The target is a lipoprotein, or possibly one domain of it, with this sequence: MKQYLKPILMAVTATVSMMFVGCSSGLDPNTFTVELDVKDTSNWYAQNQSASVLTIRSNSADPIDVTNVLINNGECGYEGYRRSLEYPQHFKMGLRLSLKLTGCGYNNVVRVDVETDQGTASYSFQ

The starting binder is an antibody Fv with these heavy and light chains: VH: QVQLVQSGAEVKKPGASVKVSCKASGYTFTNYGINWMRQAPGQGLEWMGWINTNTGSATYADKFQGRVTFTLDTSISTAYMELSRLRSDDTAVYYCARFLNPDDPNDEEKWGQGTLVTVSS VL: DVVMTQSPLSLPVTLGQPASISCRSSQSLVDSEGDSFLHWYLQKPGQSPQLLIYLASNRAWGVPDRFSGSGSGTDFTLKISRVEAEDVGVYYCMQMLQLPPTFGQGTKLEIK

Co-folded model of the target and the binder:
């Protein structure tokens, strides 16, 4: 099962920016594709296994550093999928970061914030 | 702690059969398949096949198809390998293993201690 | 079947010196996630094999950091930065992308 989280659009950001006087951290939400998927991680050597995986892929032609990811404002924990996770993650076109959820289920994710050296892109179900 | 404990060494004559046990502990037995390997004296490792511990479905390497059977007793978390019509070139140490799933960052891989099967006339 | 070729097959090393073992596969070992399903094992004398490196470059739990793996696709290397006496044994690479999983021939590491 795979779902694409919807970007929180400029209109929402503009409203929030006016309410946050002198502060703007919005990054173009199309900078990343953010997917949430339930992977069957079973194979011929491991059975009855699944993982909820959040995948972040850069759509940017220019390098960008992901410095943190917040799921449900930090209420949902995660770890690196298949490998240890260290920030910053150095992104360029076509590279991806995959995160295995540890603190919530696939269907409980409502918000993801991708923090970068160039601002924050925010995503939600609507 | 994950452990796989195998049955003891066996001496067999050509034409006989041998059944090696592999008792698992420290994890949910039905979540990991059991793989069987062997190693002839002074030689490398050879995969014989595996069994899905949830369904009981076995896959055998072509070389052993028709001579090897994998079975389970899930009530005691034990897998078995039976090799029939033994030949002298079946003399080897036989291993069971639970392979690591790289999709689980807390996973570990464990091999049994090995079971020497000697086939001699 | 995927053929795994190791070199060298015999590796005498002076204590404290580095060692390097090569493994090449007849087919790409890259899965849909971009990881290479190549693992490294050490079989010490009289023991069962123990996993050292999984997915080409990840150390298994408890493996000293003098062991490192590198490579992707078809060409892989295991390095030991400083060989210790306890590192003696036979090293195997194994691919687990395709059934049947297949092992290299082994590299016997000895102290000279």
């Amino acid at each position: 099962m795979k779902q694409y989280l919807k970007p929180i659009l400029m209109a929402v950001t503009a409203t929030v920016s006016m309410m946050f006087v002198g502060c703007s951290s919005g990054l173009d939400p199309n900078t990343f594709t953010v997917e949430l998927d339930v992977k069957d991680t079973s194979n011929w050597y491991a059975q009855n296994q699944s993982a909820s995986v959040l995948t972040i892929r850069s759509n940017s032609a220019d390098p960008i550093d992901v410095t943190n990811v917040l799921i449900n404002n930090g209420e949902c924990g995660y770890e690196g999928y298949r490998r240890s996770l260290e920030y910053p993650q150095h992104f360029k076109m076509g590279l991806r970061l995959s995160l295995k959820l540890t603190g919530c289920g696939y269907n409980n994710v409502v918000r993801v914030d991708v923090e970068t050296d160039q601002g924050t892109a925010s995503y939600s179900f609507q | 702690q994950v452990q796989l404990v195998q049955s003891g060494a066996e001496v067999k004559k050509p034409g006989a059969s041998v059944k090696v046990s592999c008792k698992a502990s420290g994890y949910t037995f039905t979540n990991y398949g059991i793989n069987w390997m062997r190693q002839a004296p002074g030689q490398g490792l050879e995969w014989m096949g595996w069994i899905n511990t949830n369904t009981g479905s076995a896959t055998y390497a072509d070389k052993f198809q028709g001579r090897v059977t994998f079975t389970l007793d899930t009530s005691i978390s034990t897998a078995y390998m039976e090799l029939s019509r033994l030949r002298s070139d079946d003399t080897a140490v036989y291993y069971c293993a639970r392979f690591l799933n790289p999709d689980d960052p807390n996973d570990e891989e464990k091999w049994g201690q090995g079971t020497l099967v000697t086939v001699s006339s | 079947d995927v053929v795994m070729t190791q070199s060298p097959l015999s590796l005498p090393v002076t204590l404290g010196q580095p060692a390097s073992i090569s493994c090449r596969s007849s087919q790409s070992l890259v899965d849909s996630e971009g990881d290479s399903f190549l693992h490294w094992y050490l079989q010490k004398p009289g023991q069962s094999p123990q996993l050292l490196i999984y997915l080409a470059s990840n150390r298994a739990w408890g493996v000293p950091d003098r062991f490192s793996g590198s490579g992707s696709g078809t060409d892989f290397t295991l390095k030991i930065s400083r060989v210790e006496a306890e590192d003696v044994g036979v090293y195997y690479c194994m691919q687990m992308l395709q059934l049947p999983p297949t092992f290299g021939q082994g590299t016997k590491l000895e102290i000279k």

The site centers on two target loops. One presents W44 and Y45 to nonpolar side chains from both binder chains, while its Q47 and Q49 hydrogen-bond to the heavy chain. The other presents R82 and R83 to acidic binder residues, mostly in CDR-L1. Numbering is sequential along each chain. Nothing here is measured: structures and binding effects alike are computational predictions.

## Design 1: heavy 57

Modeling suggests that the binder retains its affinity upon replacement of S with G at heavy position 57. Neither residue at this CDR-H2 position keeps contact with the target, so the serine hydroxyl appears dispensable. The starting binder remains the current lead.

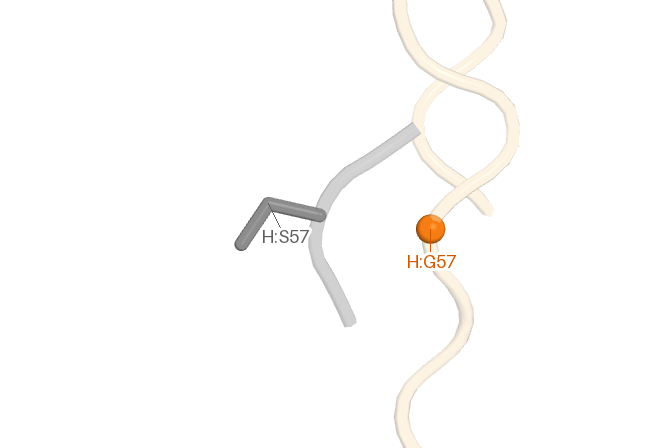
S to G at heavy position 57 is shown with the old side chain gray and the new orange; target residues, blue in close-ups, are too distant to appear. Dashes in these pictures mark polar contacts in a single prediction; some don't hold up in repeat predictions, and the text doesn't count them.

## Design 2: heavy 50

For this binder, W to Y at heavy position 50 is predicted to help binding. Both rings sit against target W44 from CDR-H2, but tyrosine also hydrogen-bonds to that residue's backbone. Elsewhere, light N58 gains contact with target R83. The smaller ring may fit more comfortably beside the target's bulky indole. This design becomes the current lead.

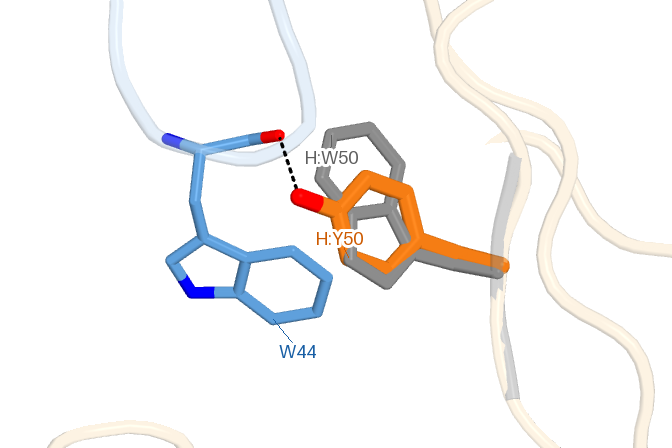
W to Y at heavy position 50 is shown beside target W44, with the old binder overlaid on the new pose.

## Design 3: heavy 31, 103 and 105

With N to Y at heavy position 31, D to Y at 103 and P to N at 105 in place, the binder is predicted to underperform the current lead. Heavy Y31 keeps its backbone bonds but rests against target N48 instead of hydrogen-bonding to it. In CDR-H3, Y103 trades a salt bridge with target R82 for a hydrogen bond, and position 105 shifts from target E79 to K100 and L101. Losing the charge pair is a plausible cost, though no replacement is isolated. None is kept.

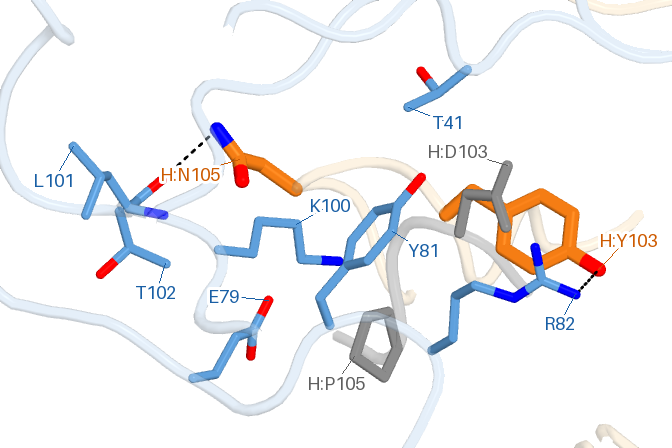
D to Y at heavy position 103 and P to N at 105 are shown with target residues including E79, R82 and K100.

## Design 4: heavy 31, 104 and 106

The variant with N to L at heavy position 31, D to F at 104 and N to K at 106 performs better than the current lead in modeling. Heavy D104 pairs with target K100 but lies near the like charge of target E79; F104 instead packs against target T41, Q49 and K100. Heavy K106 turns a hydrogen bond with target E79 into a salt bridge, while heavy L31 keeps its backbone bonds and loses the bond to target N48.

Heavy D103 also gains hydrogen bonds to target Y81 and K100, and light E33 pairs with target K39. Better charge matching around target E79 may contribute, but the credit belongs to the set. All three replacements enter the current lead.

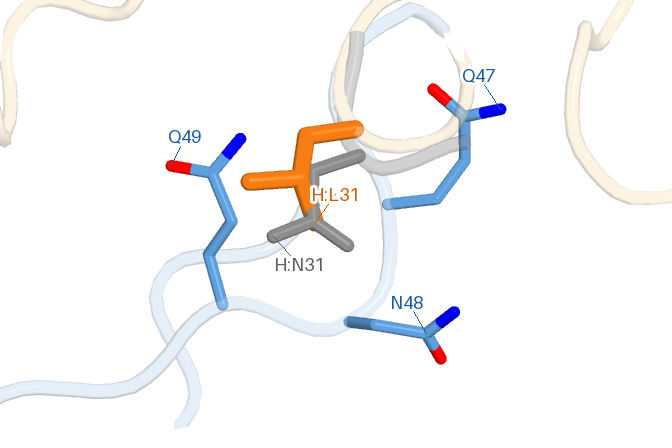
N to L at heavy position 31 is shown with target Q47, N48 and Q49.

## Design 5: heavy 33, light 35 and 37

Together, G to K at heavy position 33, D to F at light position 35 and F to E at light position 37 are predicted to strongly disfavor complex formation. Heavy K33 adds contacts along target N43 to Q47, but heavy Y50 and L100 lose hydrogen bonds to that loop, which suggests crowding. Light F35 touches target R82 but gives up the salt bridges to R82 and R83. Light E37 exchanges packing against target R82 for a hydrogen bond to target Y45. Any of these could contribute, and the current lead stands.

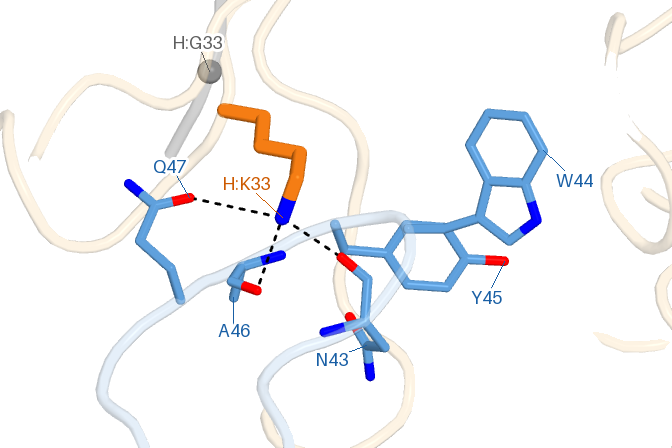
G to K at heavy position 33 is shown with target N43 through Q47.

## Design 6: light 35

Should the binder carry D to E at light position 35, its affinity is expected to fall. Aspartate in this CDR-L1 position bridges target R82 and R83, whereas glutamate pairs only with R83. Light E33 also loses its packing against target R82, and new hydrogen bonds from light N58 apparently do not compensate. With charge unchanged, side-chain length is the likely issue. Light D35 stays.

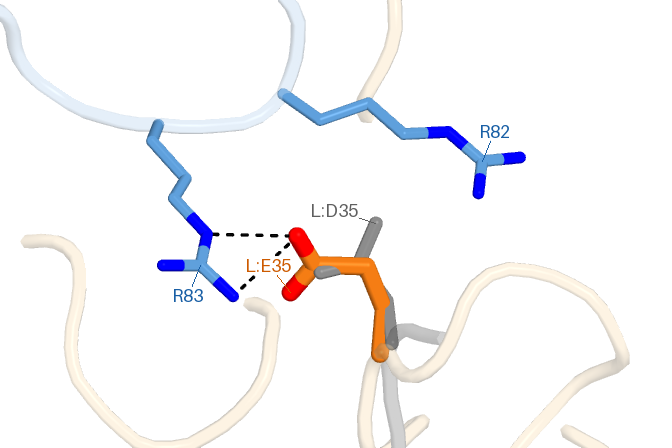
D to E at light position 35 is shown with target R82 and R83.

## Design 7: heavy 100, 105 and 106

Modeling suggests that the binder loses affinity with L to I at heavy position 100, P to D at 105 and K to S at 106. Heavy I100 only grazes target Y45, losing a backbone hydrogen bond. Heavy D105 gives up proline's faint contact with target K100, and heavy S106 has no lasting contact in place of the salt bridge to target E79. A more negative CDR-H3 may suit this patch poorly, although the effects cannot be separated. The current lead is unchanged.

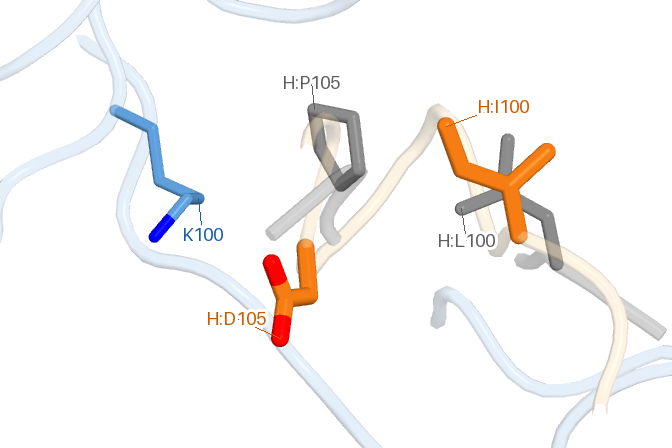
P to D at heavy position 105 and L to I at 100 are shown with target K100.

## Design 8: heavy 31 and light 35

For this binder, L to F at heavy position 31 with D to K at light position 35 is predicted to hinder binding severely. In the current lead, the heavy L31 backbone bonds to target Q47 and Q49, and light D35 pairs with target R82 and R83. The variant cannot be placed reliably, so its contacts are unknown. Repulsion between lysine and the arginines is a reasonable guess from chemistry alone. Both replacements are dropped.

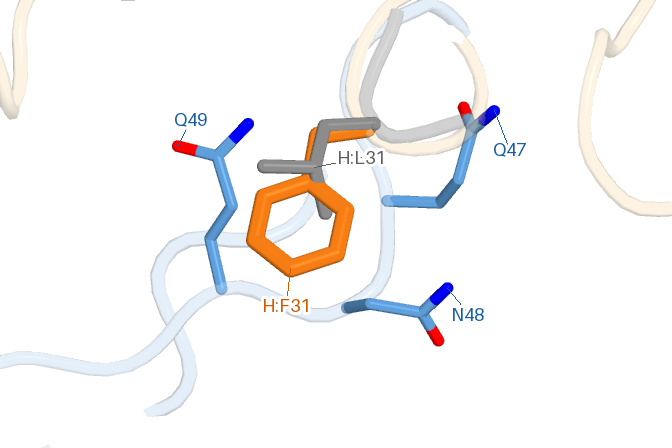
L to F at heavy position 31 is shown with target Q47, N48 and Q49.

## Design 9: heavy 50

With Y to I at heavy position 50 in place, the binder roughly matches the current lead in predicted binding. Isoleucine lies against target W44 and Y45 without tyrosine's hydrogen bond, and nearby packing rearranges. That bond therefore seems optional; what tyrosine and isoleucine share is a nonpolar surface smaller than tryptophan's. Heavy Y50 is retained.

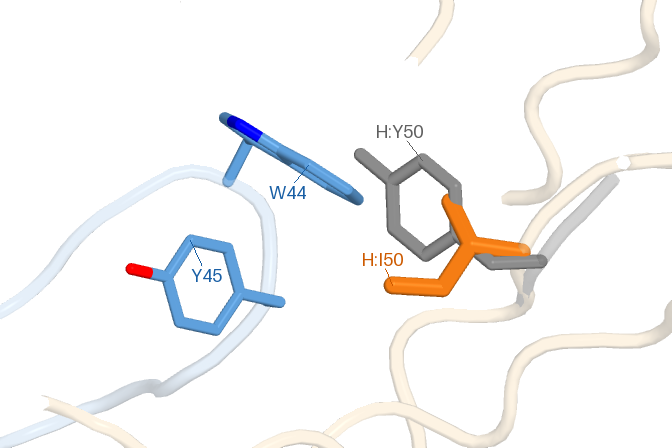
Y to I at heavy position 50 is shown with target W44 and Y45.

## Design 10: light 55

The variant with L to F at light position 55 performs far worse than the current lead in modeling. Either CDR-L2 side chain touches target R82, but with phenylalanine, light F37 loses its contact with that arginine. The links from light E33 to target K39 and from heavy D103 to target K100 also disappear. The larger, rigid ring may displace its neighbors, and light L55 stays.

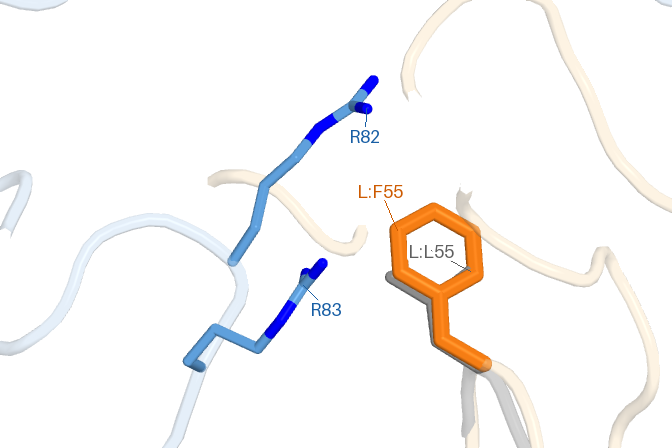
L to F at light position 55 is shown with target R82 and R83, with the old binder overlaid on the new pose.

## Design 11: heavy 32

Y to L at heavy position 32 is predicted to leave complex formation essentially unaffected. Tyrosine in this CDR-H1 position rests on target A46, while leucine only brushes target Y45, Q47 and Q49. Heavy P102 gains packing against target Y45 as heavy N35, W47 and F99 lose contacts with that loop. The contacts do not explain why this costs so little. The current lead keeps heavy Y32.

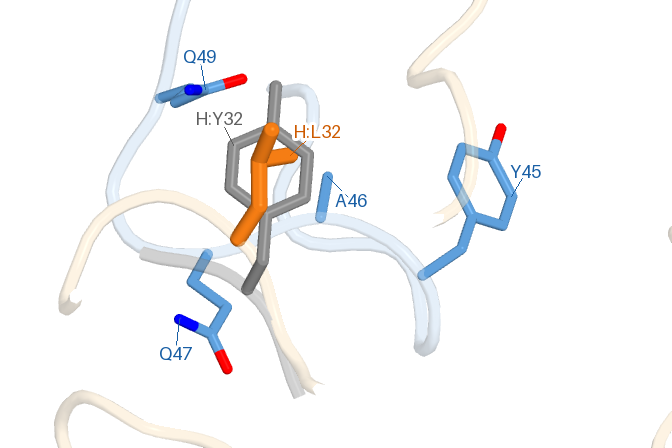
Y to L at heavy position 32 is shown with target Y45, A46, Q47 and Q49.

## Design 12: heavy 31 and 54

Should the binder carry L to N at heavy position 31 and N to H at 54, its affinity is expected to rise. In CDR-H2, N54 hardly reaches target Q47 and N48, whereas H54 both packs against N48 and hydrogen-bonds to it. The restored heavy N31 only skims the loop, without L31's backbone bonds, while heavy Y32 and T53 gain hydrogen bonds to target Q49 and Q47, respectively. Histidine's polar ring plausibly suits the target's amide, but it is not tested alone. Both replacements enter the current lead.

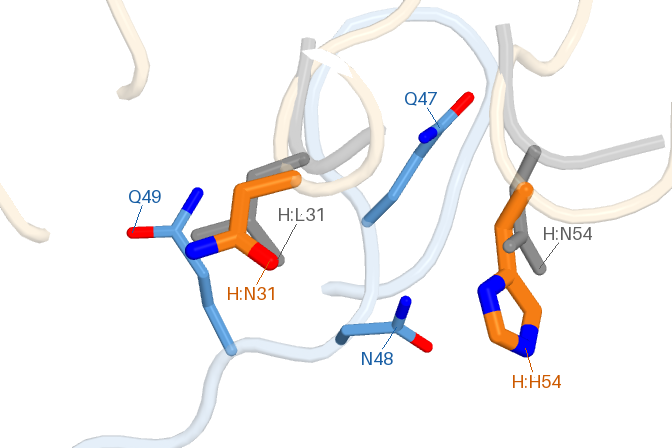
L to N at heavy position 31 and N to H at 54 are shown with target Q47, N48 and Q49.

## Design 13: heavy 105 and light 31

Modeling suggests a large loss of affinity upon P to N at heavy position 105 and D to N at light position 31. Light N31 loses aspartate's salt bridge to target R82 and finds no stable partner. Heavy 105 moves from the edge of target K100 to R83 and S84, and several heavy-chain contacts with target Q47 vanish. Lost charge, a more flexible CDR-H3 or both may be responsible. Neither replacement is kept.

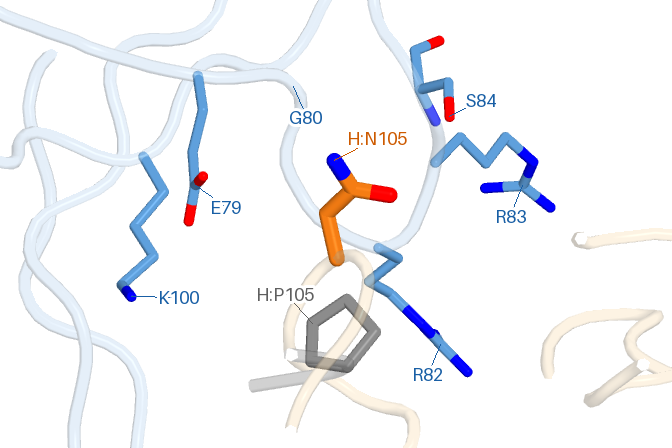
P to N at heavy position 105 is shown with target residues including R82, R83, S84 and K100.

## Design 14: heavy 109

For this binder, E to D at heavy position 109 is predicted to be about binding-neutral. Neither acid at this CDR-H3 position steadily engages the target, which probably explains the tolerance despite some shifts around CDR-H1. The current lead stands.

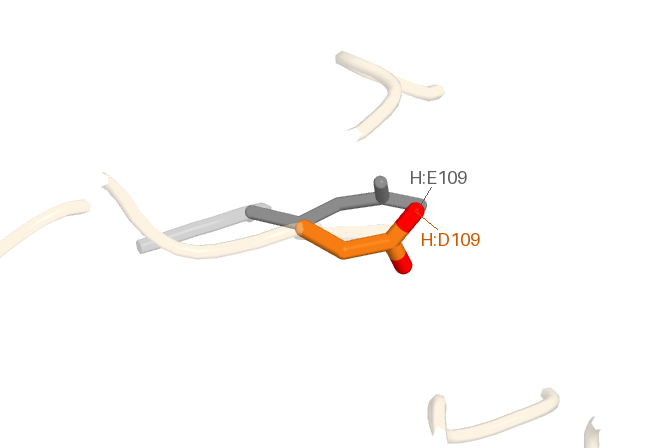
E to D at heavy position 109 is shown with no target residue near enough to draw.

## The resulting binder

Design 12 is the best overall, with predicted binding far better than the start and a moderately confident modeled interface. It differs from the start only in the heavy chain: W to Y at position 50, N to H at 54, D to F at 104 and N to K at 106.

Its sequence is: VH: QVQLVQSGAEVKKPGASVKVSCKASGYTFTNYGINWMRQAPGQGLEWMGYINTHTGSATYADKFQGRVTFTLDTSISTAYMELSRLRSDDTAVYYCARFLNPDFPKDEEKWGQGTLVTVSS VL: DVVMTQSPLSLPVTLGQPASISCRSSQSLVDSEGDSFLHWYLQKPGQSPQLLIYLASNRAWGVPDRFSGSGSGTDFTLKISRVEAEDVGVYYCMQMLQLPPTFGQGTKLEIK

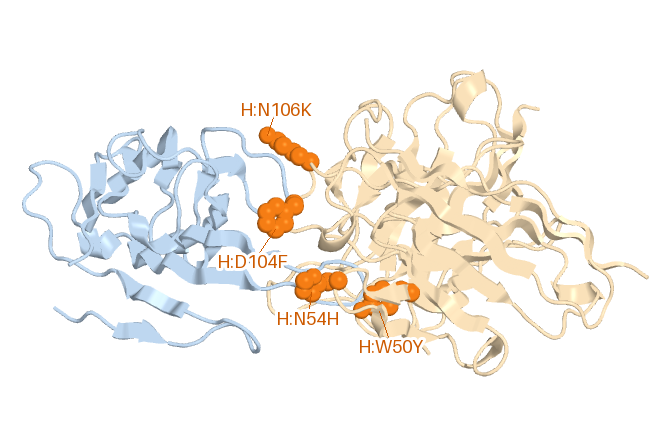
The final complex is shown with the target pale blue, the binder pale orange and side chains that differ from the start as orange spheres.

## What the predictions favor

Around target R82 and R83, the predictions favor aspartates at light 31, light 35 and heavy 103, with light F37 and L55 packing against R82. Single replacements argue against a longer acid at light 35 or a phenyl ring at light 55. Every combination that removes one of these aspartates also fares worse.

Along target W44 to Q49, they favor tyrosine or isoleucine at heavy 50, alongside the nonpolar light M96, L99 and P101, which are never varied. Evidence from combined replacements supports glycine at heavy 33 and histidine at heavy 54. It likewise supports a nonpolar ring at heavy 104 and a positive charge at heavy 106 facing target E79, and cautions against replacing heavy P105. Heavy 32, 57 and 109 tolerate the replacements tried. Above all, the predictions favor keeping short acids around the target's arginines and avoiding added bulk or positive charge there.